User: The target is bacterial sarcosine oxidase: MSLRSPLEGCGTIEGPGGLLLRDLSLALREGVRGAGAREWLMASGHTLPDAPNQIVASGGSGWVMSLSHREFWLLQPDSEASSGRPTSEAVAAGVWPLYCQHSHAWLQLAGEERAEVMAKLCGVDLSEVVFPLGNVAQTQAARMSVIVAAHQNPSGQSVFSMFVDQSLARYLWEAIEDAMGEWLE

The starting 90-residue minibinder is: QSLLEELEEKENGALLVEYAYYYVFFRNDRDELAESIGKEYVKLADENPKLTAEQAFDFFVEEIKKEDPENADKLIKKLKNQAKIILKYQ

Predicted starting complex, target first:
Amino acid sequence: MSLRSPLEGCGTIEGPGGLLLRDLSLALREGVRGAGAREWLMASGHTLPDAPNQIVASGGSGWVMSLSHREFWLLQPDSEASSGRPTSEAVAAGVWPLYCQHSHAWLQLAGEERAEVMAKLCGVDLSEVVFPLGNVAQTQAARMSVIVAAHQNPSGQSVFSMFVDQSLARYLWEAIEDAMGEWLE
Amino acid sequence: QSLLEELEEKENGALLVEYAYYYVFFRNDRDELAESIGKEYVKLADENPKLTAEQAFDFFVEEIKKEDPENADKLIKKLKNQAKIILKYQ
């Protein structure tokens, strides 16, 4: 099975103050949903957020994001887990895969001015005072539905991870690139 | 080339249909329906390890028509569209 990024060919965009827009769409991530999802993930050794719209570190270089009481995304860029069907064990426990690897693109924006860049596109206040590390917003950016998570990358840099339907990925990329233009001049 | 013909060319065509099904139903907050049909599909797939993309697609279409006839055409269209999107990046 060969996975291709919807942002293939976009490269990276670098700017002052550590501004960096990256395509992480090929990095491994998994989504699970269901009444048993929280309990199943805890039994599997994951650290989970206490409430929806939060993200926490789990394991060495992974993160768990909660989008509802029943829905969690596992961001595991160093994992080599393969794609597969739901197991009978998971289904019996009330756990259903969402296959977010195959439905969403993953963009990541770093830099001191990242909140100011996103302020041009998003109505949610993403400043560190209002939207500190650990926060998630399910909102709109550039009139597209986007999940935004404030967390640290494995290098310890504060970033926004953004997830958008893969069919809209290039439109979001271009909108962010345009918004970054103020700082790239 | 039809969507089914393209799906059948993939080794994992039935799985891609299954991926599309769960995406559409959970994204439309139809969890109860997604889970009930999903449980029956998992049984079918376990019993038929060589299930084809056409067989998977026909299963979901028939179950959608049976369980939600008022919205079936809309949901089937969304299923087809999502399968096309997933296929594009495989």

Where does it sit?

Advisor: It covers the target's N-terminus, a patch around W96, L98 and H102, and charged residues including R33, R70, R85 and D165. All structures and binding outcomes here are computed, not measured. Each design is compared with the incumbent, the best so far.

User: Binder loop residue D68 has no steady target contact. Is it true that D68→N leaves binding unaffected?

Advisor: No, predicted binding drops sharply, with no reliable pose. The contacts don't explain why.

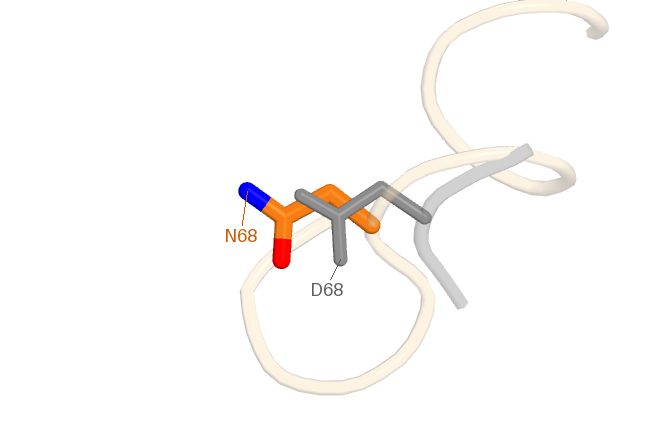
D68→N overlaid on the earlier pose, old side chain gray and new orange, with no target residue (blue in close-ups) near enough to draw. In every panel, a dashed line is a polar contact in that particular model; the text goes by what most predictions agree on, which may be fewer bonds.

User: F26, in binder helix 2, packs against target R33, W96 and L98, with a backbone hydrogen bond to R33. Before I order F26→E, does it hurt?

Advisor: Yes, predicted binding suffers badly, and no convincing complex forms. A carboxylate probably suits this greasy patch poorly.

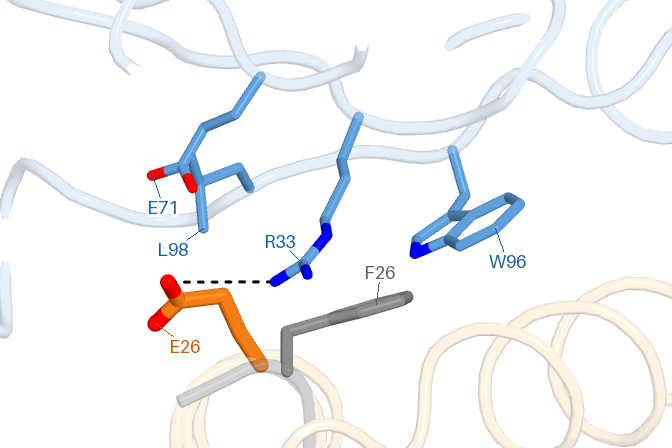
F26→E with target R33, E71, W96 and L98.

User: E35, in binder helix 3, pairs with target R70 and lies against W96. What would you anticipate from E35→F?

Advisor: A predicted decline. Phenylalanine keeps the W96 contact but cannot form the salt bridge, the likely cost.

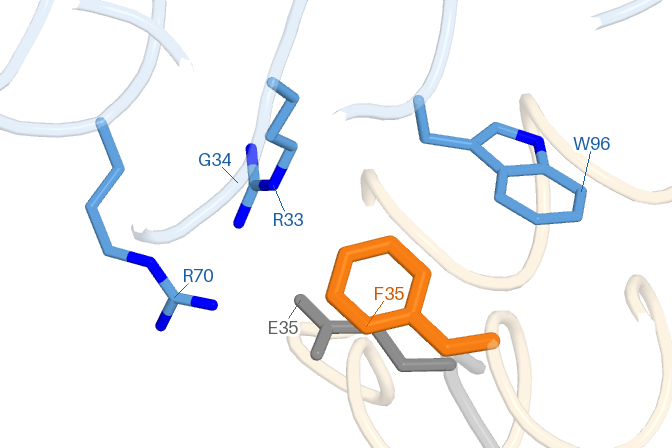
E35→F with target R33, G34, R70 and W96.

User: Binder loop residue N12 touches target M1. Would N12→G together with E35→K leave binding unaffected?

Advisor: No, predicted binding falls steeply and the pose becomes uncertain. Lysine may repel target R70, though glycine could share the blame.

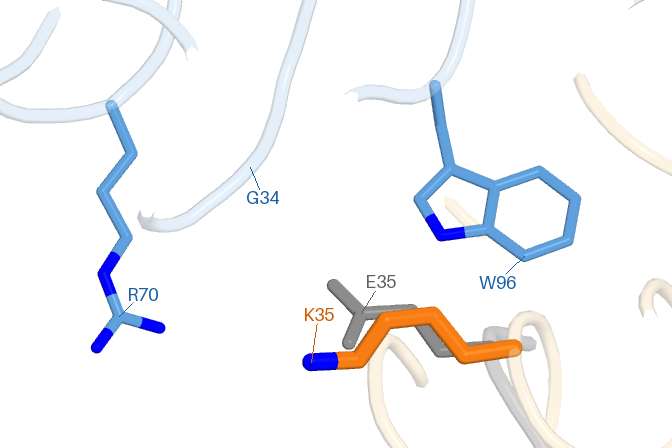
E35→K with target G34, R70 and W96.

User: R27, in binder helix 2, lacks a steady contact. Does R27→N plus E35→M hurt?

Advisor: Yes, heavily, in the prediction. Asparagine stays unengaged, and methionine touches target W96 without pairing with R70. Binder D29 and D31 also lose bridges to target R33 and R70 respectively, suggesting a disrupted charge network.

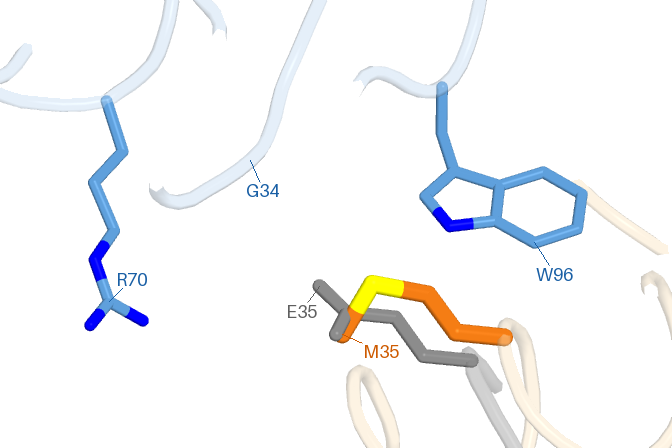
E35→M with target G34, R70 and W96.

User: E54, in binder helix 4, has no steady contact, while terminal Q90 touches target M1 and hydrogen-bonds to H102. What about E54→K with Q90→S?

Advisor: Essentially no predicted change. Lysine stays unengaged and serine only grazes target S2, R4 and H102, so glutamine's contacts seem dispensable.

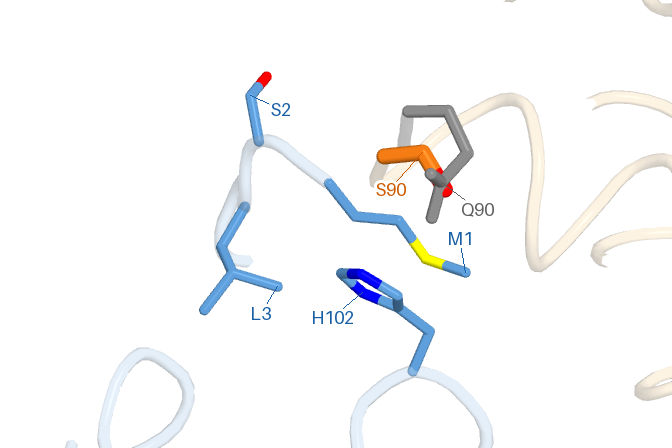
Q90→S with target M1, S2, L3 and H102.

User: Q82, in binder helix 5, brushes target H102 and S103. Is binding indifferent to Q82→R?

Advisor: No, predicted binding rises. The long, positive arginine forms a salt bridge with target D165, probably outweighing binder F26's lost backbone hydrogen bond. This design becomes the incumbent.

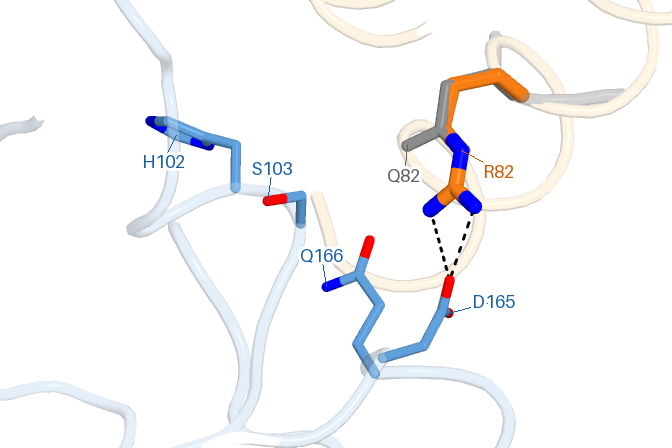
Q82→R with target H102, S103, D165 and Q166.

User: Binder D68 still has no steady contact. Does D68→N hurt on this background?

Advisor: No, it's predicted to be essentially neutral, and asparagine stays unengaged. The earlier collapse may reflect a fragile starting pose more than a need for aspartate. The incumbent stays.

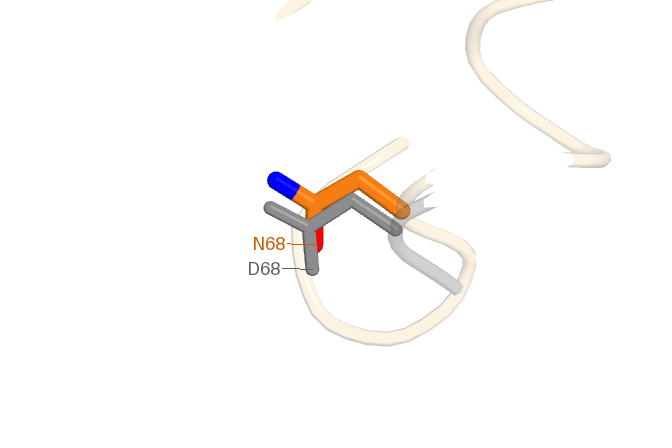
D68→N, with no target residue near enough to draw.

User: L16, in binder helix 2, touches target M1, and F26 still rests on R33, W96 and L98. What would you expect from L16→F with F26→D?

Advisor: A decline in predicted binding. F16 keeps the M1 contact, but D26 only skims R33. Losing the ring against W96 and L98 is the likelier cause, echoing F26→E.

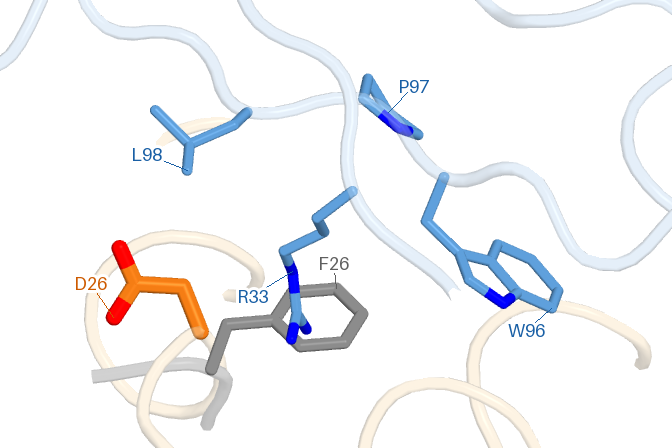
F26→D with target R33, W96, P97 and L98.

User: Y89, in binder helix 5, packs against target P6 and Q166 and bonds backbone to backbone with R4. Is Y89→I inconsequential?

Advisor: No, predicted binding drops. Isoleucine keeps those contacts and adds target L3 and H102, but binder K88 loses its backbone hydrogen bond to R4. The branched side chain may seat the helix end less well.

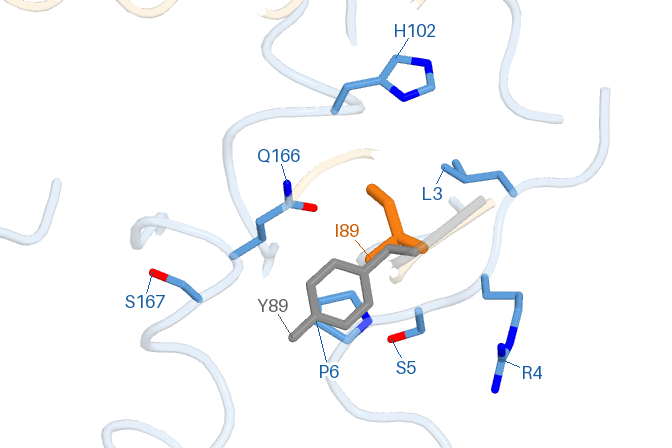
Y89→I with target L3, R4, P6, H102 and Q166.

User: Q1, at the binder's N-terminus, makes no lasting contact. Before I order Q1→R, does it hurt?

Advisor: No, it's computed to be neutral. Arginine finds no partner either, so nothing is carried forward.

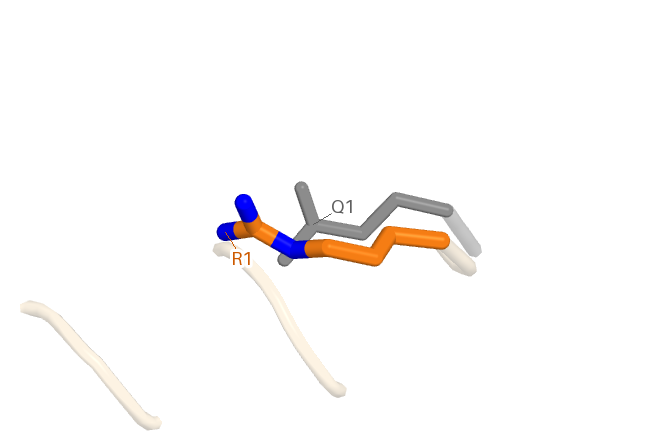
Q1→R, with no target residue near enough to draw.

User: I86, in binder helix 5, lightly touches target H102 and Q166. What would I86→K do?

Advisor: Predicted binding declines, although lysine hydrogen-bonds to the backbone of target H102. That may not repay the cost of partly burying a charge.

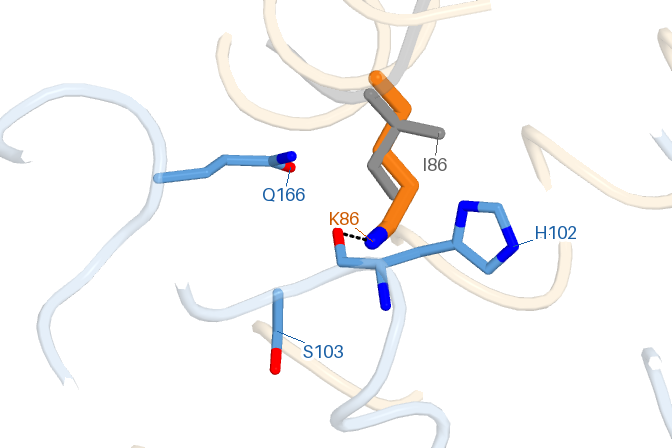
I86→K with target H102, S103 and Q166.

User: Binder L16 rests on target M1. Is it true that L16→M leaves binding unaffected?

Advisor: Yes, essentially, as modelled. Methionine makes the same contact, so either hydrophobic side chain seems adequate. The incumbent keeps leucine.

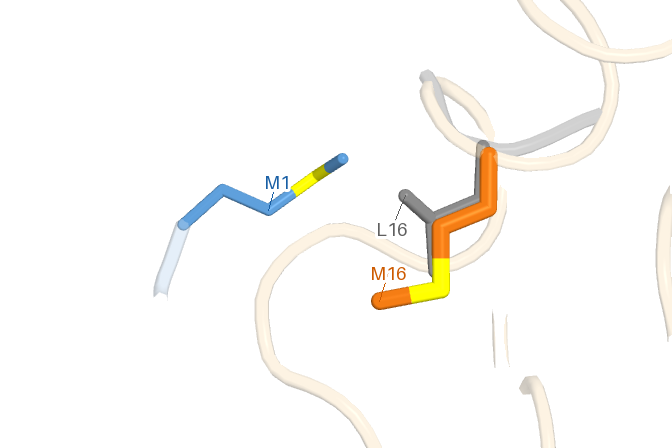
L16→M with target M1.

User: Binder N12 touches target M1, and binder R82 pairs with target D165. Does N12→D with R82→Q hurt?

Advisor: Yes, predicted binding suffers. D12 still touches M1, while Q82 goes back to grazing H102 and S103. The lost salt bridge is the likely cause, since Q82→R helped alone.

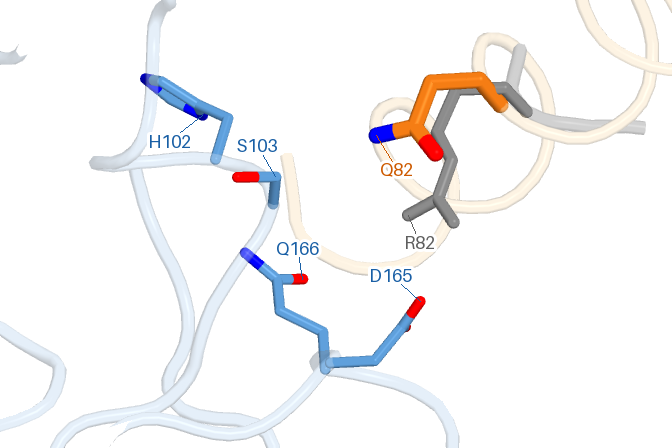
R82→Q with target H102, S103, D165 and Q166.

User: Binder loop residue D29 pairs with target R33, and E35 with R70. What would you anticipate from D29→L plus E35→P?

Advisor: A large predicted decline. Both bridges vanish, leucine finds no steady partner, and proline retains only the target W96 contact. Proline may also strain helix 3, though the swaps' effects can't be separated.

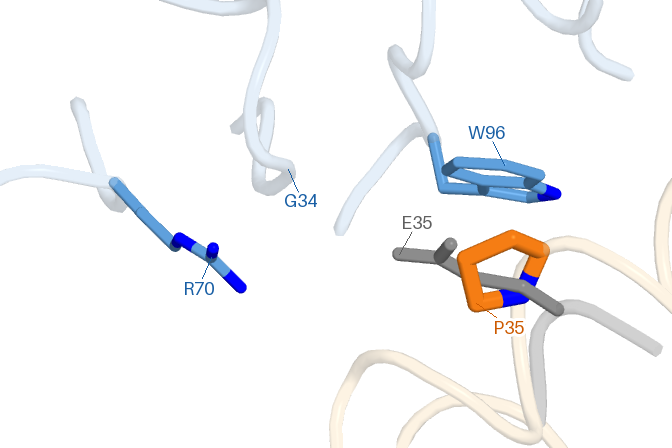
E35→P with target G34, R70 and W96.

User: I85, in binder helix 5, lies against target Q166 and S167. Would I85→L leave binding unaffected?

Advisor: Yes, the prediction hardly moves. Leucine keeps only S167, suggesting that exact shape matters little here. Isoleucine stays.

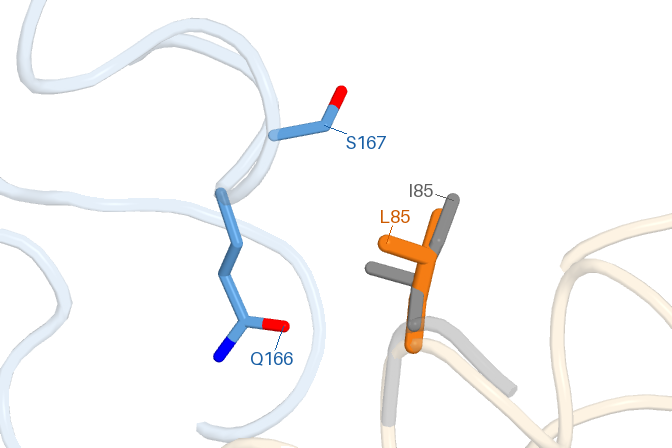
I85→L with target Q166 and S167.

User: Binder Q90 still touches target M1 and hydrogen-bonds to H102. Before I order Q90→H, does it hurt?

Advisor: No, it's actually predicted to help. Histidine keeps both interactions and adds packing against target L3 and H102, while binder Y19 gains a hydrogen bond to H102. A polar ring probably fills this corner better. This is the new incumbent.

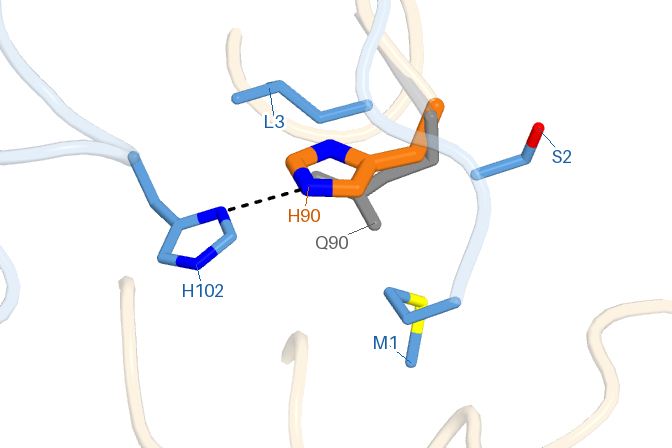
Q90→H with target M1, S2, L3 and H102.

User: In binder helix 3, V42 grazes target S88 and V91, and A45 grazes R85. What would you expect from V42→Y with A45→V?

Advisor: A predicted improvement, and both are kept. Tyrosine packs against target R85, P86, V91 and W96 and hydrogen-bonds to the P86 backbone, while V45 still only brushes R85. Tyrosine's reach probably explains the gain, though neither swap appears alone.

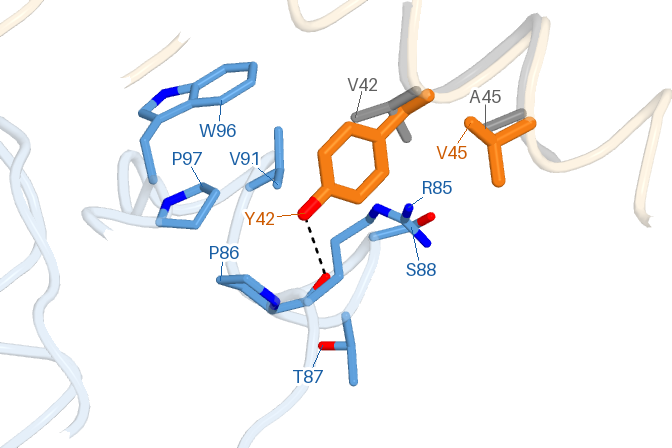
V42→Y and A45→V with target R85, P86, S88, V91 and W96.

User: Which design is best overall?

Advisor: That one, combining V42→Y, A45→V, Q82→R and Q90→H. It has a confidently modelled interface and is predicted to bind far better than the start.

Its sequence is: QSLLEELEEKENGALLVEYAYYYVFFRNDRDELAESIGKEYYKLVDENPKLTAEQAFDFFVEEIKKEDPENADKLIKKLKNRAKIILKYH

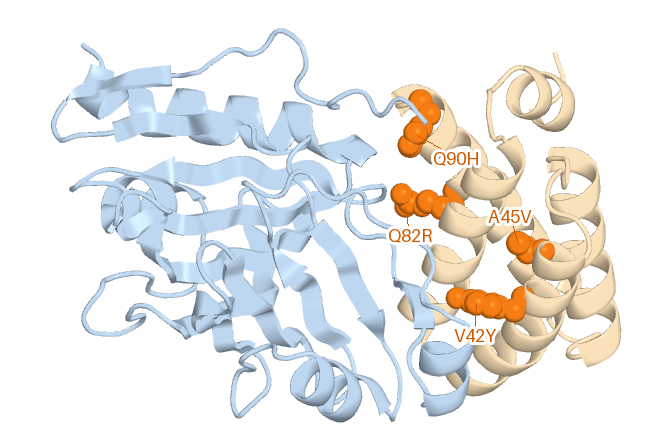
The final complex, target pale blue and binder pale orange, with changed side chains as orange spheres.

User: What does this target want from a binder?

Advisor: The predictions favor aromatic rings around target W96, particularly binder F26 and probably Y42. Binder Y19, Y22 and Y23 extend that surface toward target Y99, H102 and S103, though they go untested.

They also favor complementary charges: acids at binder 29, 31 and 35 facing target R33 and R70, and arginine at 82 facing D165. Against the target's N-terminus, they prefer tyrosine at binder 89 and histidine at 90. Binder positions 1, 16, 54 and 85 appear more forgiving.

They argue against an acid at binder 26, lysine at 86, isoleucine at 89, and giving up the salt bridges at 35 or 82.